# Side-chain replacements in a minibinder against a Haloplanus BsuPI domain protein

A helical leucine, flanked by prolines and arginines, marked the hydrophobic site on the target, an intracellular proteinase inhibitor BsuPI domain-containing protein from Haloplanus. A 69-residue minibinder faced this site with two strands and a helix. All structures and binding effects here were computed, not measured.

Target sequence: MTRPPRRVERTDALRRDDDPSSPAPAPKATRSIDAASASHALLPRALRRRALTVACATDRERYAPDDPVDLRVTVRNRLPIPLRLRTTAPTPWTWAVDGVDRASTADDLPRETGAVAFAARERKTFHTRWYQRFRVADDEWVAADPGDHTLTARLLVDDPRLAASTTVRIE

Starting binder: MRRRYVLSDLKELEANDGRLRLIFERRDGRYTFYYRDGGEEYQYVLTDPEDAAEFLEFMLDFFDEVRRR

In silico complex, binder last:
């Protein structure tokens, strides 16, 4: 039998005594490397906000009326371990203009939960385009006023801090 | 004094009255992180030293933040 892993002894309270010195704590040793990596090297909720970053940018800062506004959203897993998040909708993200989701007050969001996964250090890029109009009914759009508008991108998770905003100006 | 303590980079952190605990261990070219949050325990094993250093720094920053409130 090959030399078993050495047991860590607690001499100066550096490490608590782990019950099993046995090399195979069979019960839920599903925390083995492969099982943890495959099923979910899950990051506890308290760490998820710090592991992910959300950033967004538009293609320009100023737009003539009716010019399309391209929004690019980057969500990055900063960690060298994979993450899986439960989402509050089938899509993992949304965007808004001036607090109006997808620039539409006539839009219904599905109420199904979903999931999104990030590999170690993965960046996901999302794109959308805003045509400077708000949809106010099925067949009715209103042009955005001149001036500053705030575009927001956010993950559809139960942490509102996983979001980013940028401002554009319509002249 | 165990030879393990001499031969490995062992680090242990606690916060929230022992609710949060991290043990980092370098052994046989593997970098293992044991993290506990209350009754939930997690284990992460990395083999790239740069990855391990980055993850350790992330966990240290988190524990510093939790201790500071």
């Amino acid at each position: 039998m090959t030399r078993p892993p050495r047991r860590v002894e607690r001499t100066d309270a550096l490490r608590r005594d782990d019950d099993p010195s046995s090399p195979a704590p069979a019960p839920k040793a599903t925390r083995s490397i492969d099982a943890a990596s495959a099923s979910h090297a899950l990051l506890p909720r308290a760490l998820r906000r710090r592991a992910l970053t959300v950033a967004c940018a538009t293609d320009r800062e100023r737009y003539a009326p009716d010019d399309p506004v391209d929004l690019r959203v980057t969500v990055r897993n900063r960690l060298p371990i994979p993450l899986r998040l439960r989402t509050t909708a089938p899509t993992p993200w949304t965007w808004a203009v001036d607090g109006v989701d997808r620039a539409s007050t006539a839009d219904d969001l599905p109420r199904e939960t979903g999931a999104v996964a990030f590999a170690a250090r993965e960046r996901k890029t999302f794109h959308t385009r805003w045509y400077q109009r708000f949809r106010v009914a099925d067949d009715e759009w209103v042009a955005a006023d001149p001036g500053d508008h705030t575009l927001t991108a956010r993950l559809l998770v139960d942490d509102p801090r996983l979001a980013a905003s940028t401002t554009v100006r319509i002249e | 004094m165990r030879r393990r303590y001499v031969l490995s980079d062992l680090k242990e952190l606690e916060a929230n009255d022992g609710r949060l605990r991290l043990i980092f261990e370098r052994r046989d070219g593997r970098y293992t992180f044991y993290y506990r949050d209350g009754g939930e325990e997690y284990q992460y094993v990395l083999t790239d030293p740069e990855d391990a250093a980055e993850f350790l720094e992330f966990m240290l920053d988190f524990f510093d933040e939790v201790r500071r409130r």

Each variant was built from and compared with the parent sequence, the best design up to that point. Replacements were carried forward only where stated. Numbered positions refer to the binder, and target residues are identified as such.

## Strands 3 and 4 and the helix face

The first variant combined Y to F at position 35, E to V at position 41 and D to Q at position 51. Y35 had rested on target P44 and L47, E41 had grazed target R31, and D51 had touched target P80 and formed a salt bridge with R121. With the starting sequence as the baseline, the replacements raised predicted affinity, and all were kept.

F35 retained those contacts, while V41 made no lasting ones. Q51 hydrogen-bonded to the target P80 backbone and reached I81, and in the shifted pose binder D37 bonded to the backbone of target R45 and A46. These bonds may have outweighed the lost salt bridge.

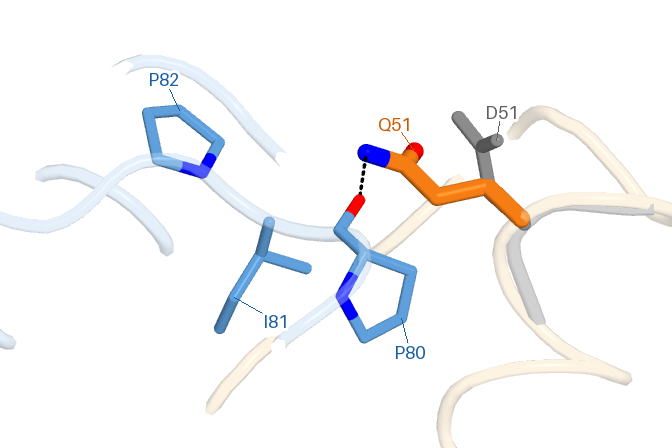
D to Q at position 51, with the old side chain gray, the new one orange and target P80, I81 and P82 blue. Here and below, any dashes link polar atoms that lie close in one sampled model; the discussion ignores those that don't recur across predictions.

Next came D to E at position 37, which met target P44 and the R45 and A46 backbone, and Y to F at position 44, which touched target I81. With both adopted, the target was predicted to be held more tightly, and this became the parent sequence.

In a different pose, E37 kept the backbone bonds and also lay against target R45. F44 nestled among target I33, L43, P44, L47 and I81. Losing the hydroxyl plausibly let the ring settle into this nonpolar pocket, although neither replacement was tested alone.

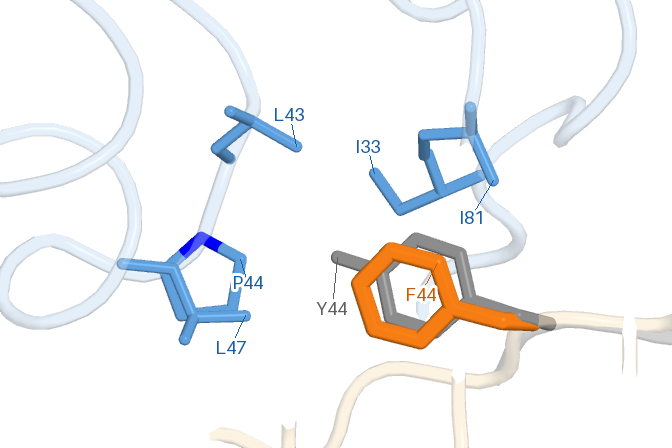
Y to F at position 44, with target I33, L43, P44, L47 and I81.

F to E at position 58 accompanied D to Q at position 64. F58 had covered target L47, R78, L79 and P80, whereas D64 had no stable partner. Set against the parent sequence, the variant was a far weaker predicted binder. E58 formed salt bridges with target R50 and R121 but left L47, suggesting that charge pairing could not replace aromatic burial.

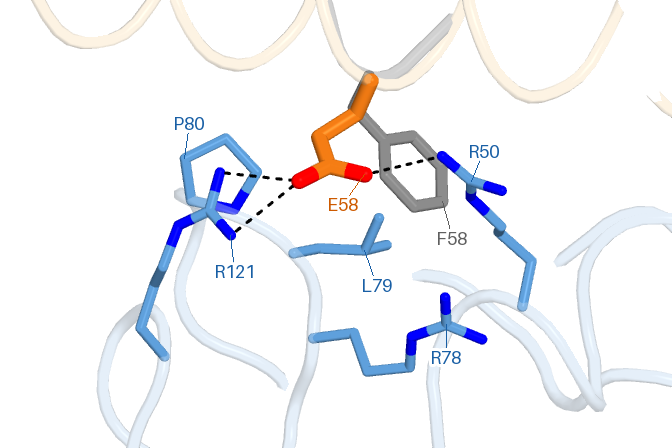
F to E at position 58, with target R50, L79, P80 and R121.

Another variant carried Y to Q at position 5, E to Y at position 12 and Y to M at position 42. Y5 was unengaged, E12 skimmed target E9, and Y42 lay against target R31, I33 and P44. The modelled outcome for target engagement was a loss. M42 kept the same partners and Y12 reached target V8, so the contacts did not explain it.

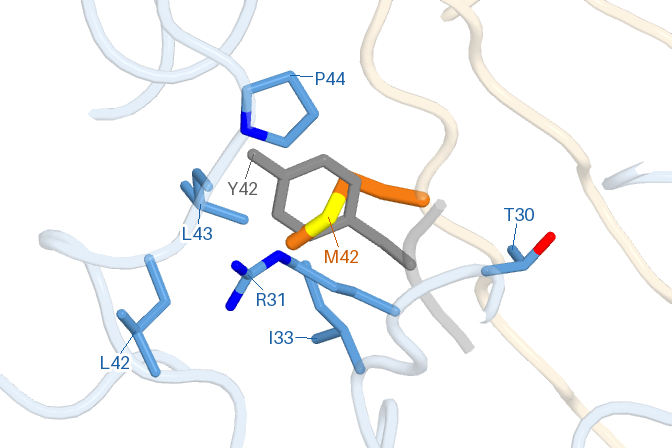
Y to M at position 42, with target R31, I33 and P44.

V to E at position 41 and Q to D at position 51 restored starting residues. V41 by now touched target P27 and T30 and paired with the R31 backbone, while Q51 bonded to target P80. Relative to the parent sequence, predicted affinity fell sharply. E41 made only glancing contact and D51 lost its hydrogen bond, pointing to backbone bonding as a likely source of stability.

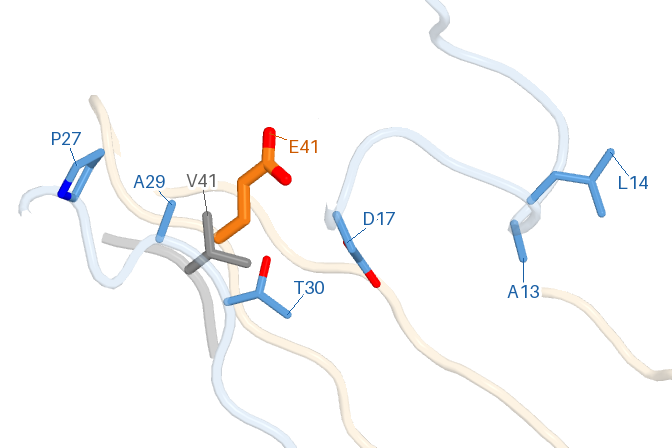
V to E at position 41, with target P27, A29 and T30.

F to I at position 58, over target L47 and R78 to P80, came with D to E at position 64, outside the interface. With these adopted, the target was expected to be held far more weakly. The pose changed, and I58 reached only target L79 and P80. Hydrophobicity without the ring's reach appeared insufficient.

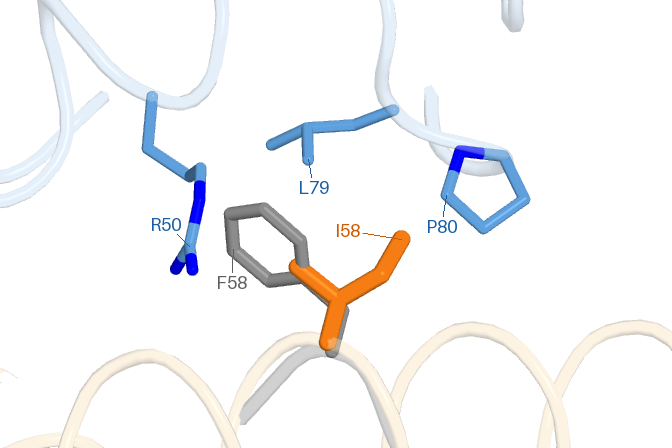
F to I at position 58, with target R50, L79 and P80.

## The interface rim and outer strands

R to F at position 21, which lacked a steady partner, was paired with E to W at position 40, which formed a salt bridge with target R31. The variant was a weaker predicted binder than the parent sequence. F21 stayed unengaged, and W40 leaned on target A29 and R31. The lost charge pair may have outweighed new backbone bonds from binder V45.

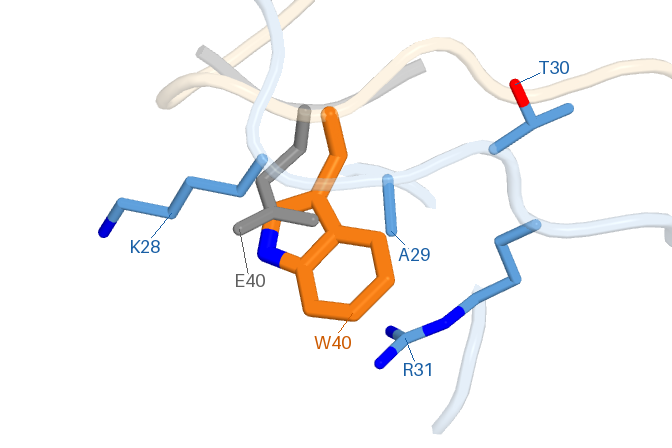
E to W at position 40, with target K28 to R31.

R to W at position 27, clear of the target, joined E to W at position 54, which touched target P80. The computed outcome for engagement was a large loss. W27 met target P4 and P5, and W54 spread over target R78, L79, P80 and R121. These added contacts left the loss unexplained.

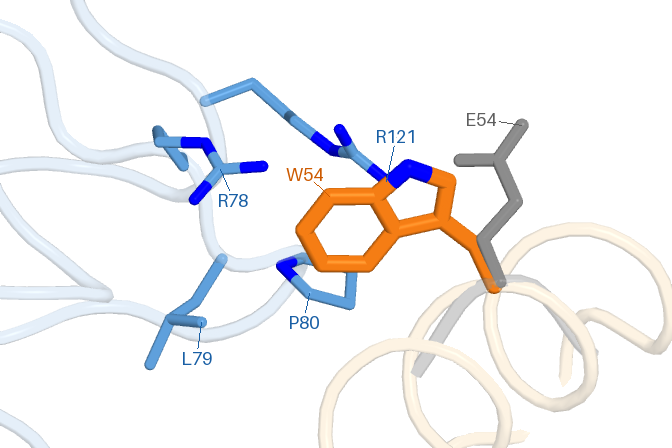
E to W at position 54, with target R78, L79, P80 and R121.

E to V at position 12, which brushed target E9, was combined with L to D at position 60, which had no lasting contact. Against the parent sequence, the pair greatly lowered predicted affinity. Neither new residue engaged the target, yet the pose changed. Aspartate may have disturbed the binder's own helix or core.

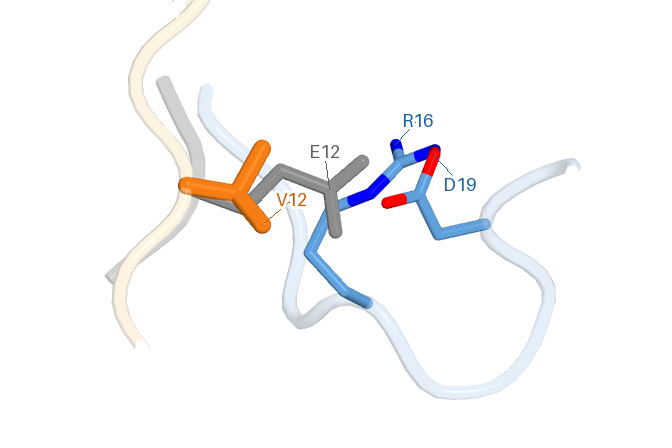
E to V at position 12, with target R16 and D19.

## Strand 4, the loops and neighbouring surfaces

Q to E at position 43 and F to Y at position 44 came together. Q43 had paired with the backbone of target R31 and I33, and F44 had filled the nonpolar pocket. With both adopted, the target was predicted to be held more weakly. Backbone pairing disappeared at positions 41 and 43. Y44 bonded to the target L42 backbone and kept only I81 from the pocket, so its hydroxyl may have displaced the strand.

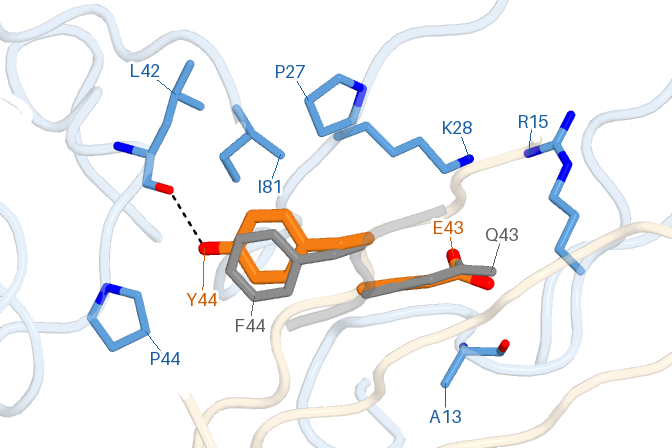
Q to E at position 43 and F to Y at position 44, with target K28, L42, P44 and I81.

G to D at position 39, in an unengaged loop, accompanied M to F at position 59, which touched target L47. Set against the parent sequence, the variant was a stronger predicted binder, and both replacements were carried forward.

D39 lightly brushed target P27 and K28, F59 stayed on target L47, and binder F44 lost target P44. A broader ring over the leucine or an acid near the lysine could have helped, but their effects were not separated.

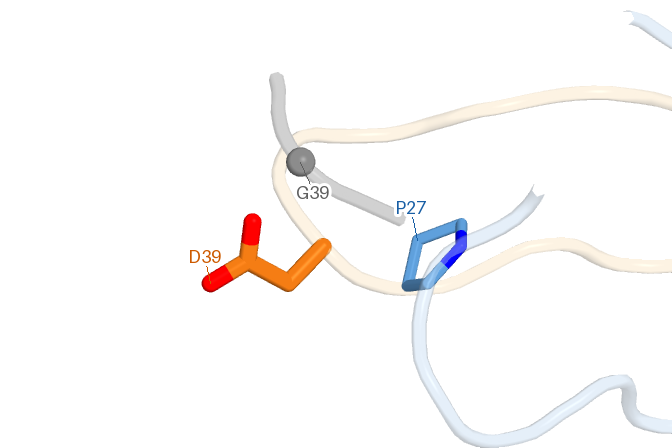
G to D at position 39, with target P27.

R to D at position 3 and E to Y at position 25 altered residues without stable target contacts. The predicted outcome for engagement was a large loss. Both remained unengaged in a shifted pose, and the contacts offered no explanation.

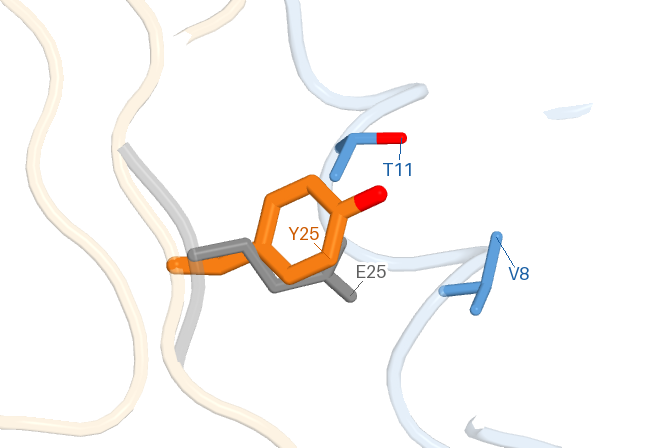
E to Y at position 25, with target V8 and T11.

## The patch around target P44 and L47

E to F at position 37 was paired with F to L at position 58. E37 had bonded to the backbone of target R45 and A46, and F58 had covered target L47 and L79. Predicted affinity dropped far below that of the parent sequence. No reliable pose emerged, but phenylalanine cannot make the glutamate's hydrogen bonds, and leucine probably covered less surface.

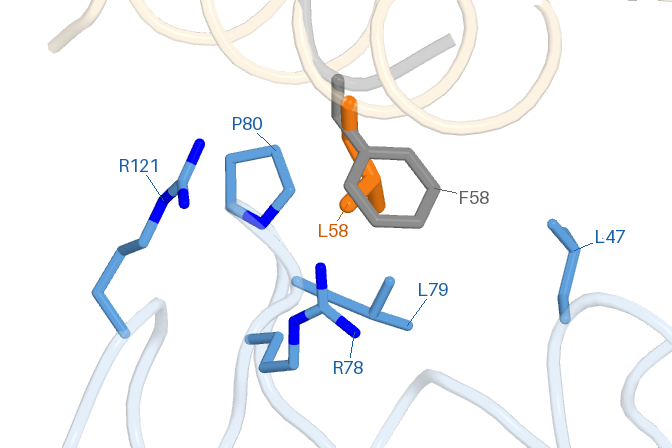
F to L at position 58, laid onto the earlier pose, with target L47, L79 and P80.

F to A at position 35, on target P44 and L47, came with L to F at position 46, on target A35. With these adopted, the target was expected to be held much more weakly. Binder A35 lost contact and Q51 lost its backbone bond, although F46 added target I81. Removing the ring at position 35 probably left a gap.

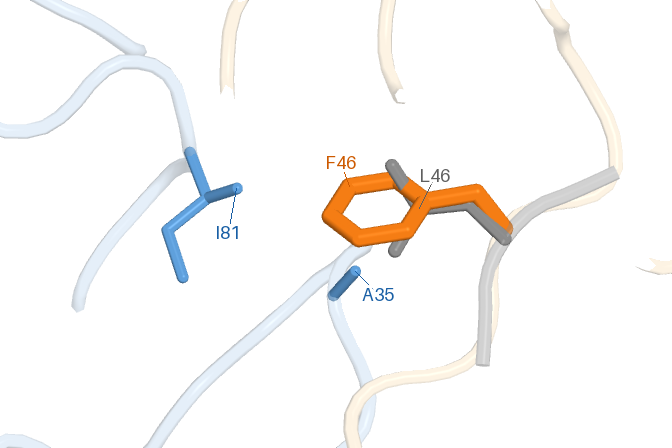
L to F at position 46, with target A35 and I81.

D to G at position 39, near target P27 and K28, joined F to Y at position 44, among target I33, L43, L47 and I81. The variant was a far weaker predicted binder than the parent sequence. G39 made no lasting contact, and Y44 again traded most of the pocket for the target L42 backbone, apparently a poor exchange.

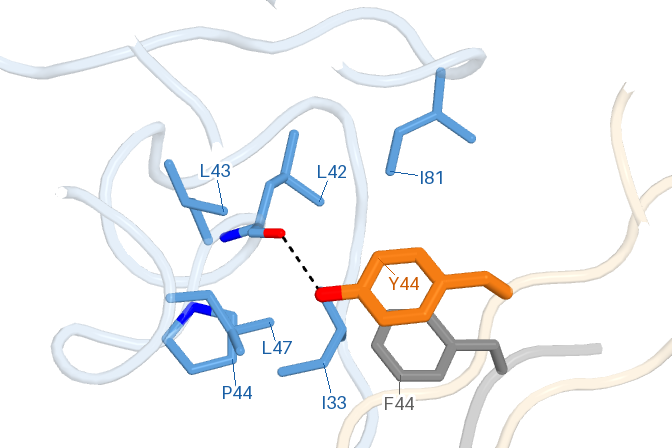
F to Y at position 44, with target I33, L42, L43, L47 and I81.

V to R at position 6 and K to F at position 11, both previously unengaged, accompanied F to Y at position 44 in the pocket. The modelled outcome for engagement was a large loss. R6 approached target R15, F11 touched target A13, and Y44 again bonded to target L42. Charge repulsion may have compounded the poorer pocket filling.

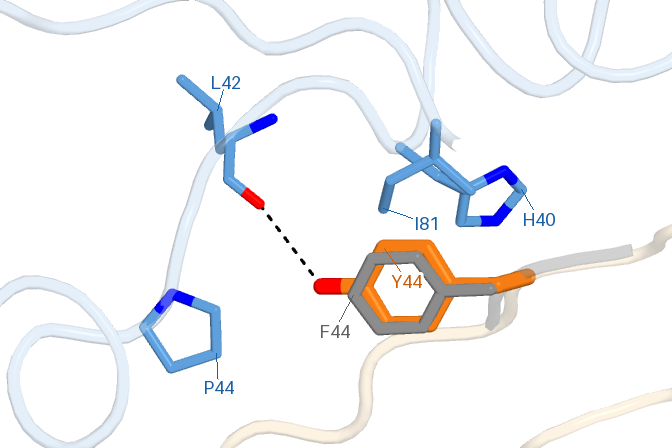
F to Y at position 44, with target H40, L42, P44 and I81.

L to A at position 10, which grazed target L14, was combined with E to W at position 37, which engaged target P44 to A46. Relative to the parent sequence, predicted affinity fell steeply. The complex could not be placed reliably, possibly because the hydrogen-bonding carboxylate was gone.

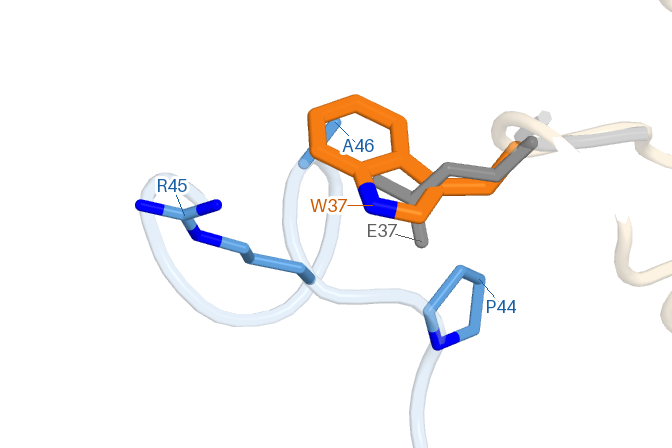
E to W at position 37, laid onto the earlier pose, with target P44, R45 and A46.

L to D at position 10, R to Y at position 27 and Y to D at position 42 came together. L10 had skimmed target L14, R27 was unengaged, and Y42 had covered target R31, I33 and P44. With all adopted, the target was predicted to be held far more weakly. The pose was uncertain, but aspartate suits strands poorly and may have weakened both fold and interface.

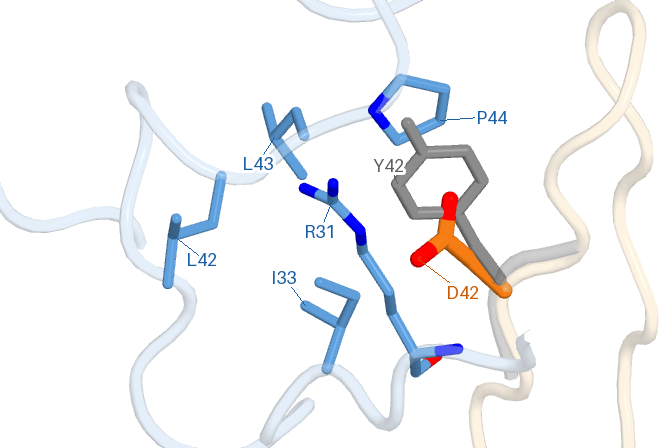
Y to D at position 42, laid onto the earlier pose, with target R31, I33 and P44.

## The whole interface

Best design: MRRRYVLSDLKELEANDGRLRLIFERRDGRYTFYFREGDEVYQFVLTDPEQAAEFLEFFLDFFDEVRRR

This design differed from the start by F35, E37, D39, V41, F44, Q51 and F59. It was predicted to bind far better, with a confidently modelled interface.

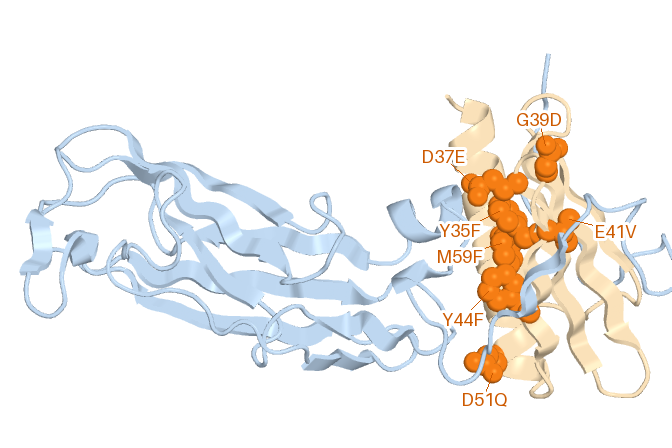
The final complex, with the target pale blue, the binder pale orange and side chains differing from the start as orange spheres.

Because replacements always came in groups, preferences at single positions remained inferences. The predictions favored aromatic cover of the target's nonpolar patch: binder F35, F58, F59 and F62 around target L47, F55 on target P80 and I81, F44 in the pocket, and Y42 across target I33 and P44.

They also favored bonds to the target backbone, through an acid at position 37, glutamine at position 51 and strand pairing by V41 and Q43. At the rim, binder E40 complemented target R31, and E65 complemented target R50 and R78.

The predictions disfavored variants with tyrosine at position 44, nonaromatic residues at positions 35, 42 or 58, bulky rings at positions 37, 40 or 54, or acids at positions 41, 43 or 51. Extra salt bridges did not appear to repay lost nonpolar packing or backbone bonds.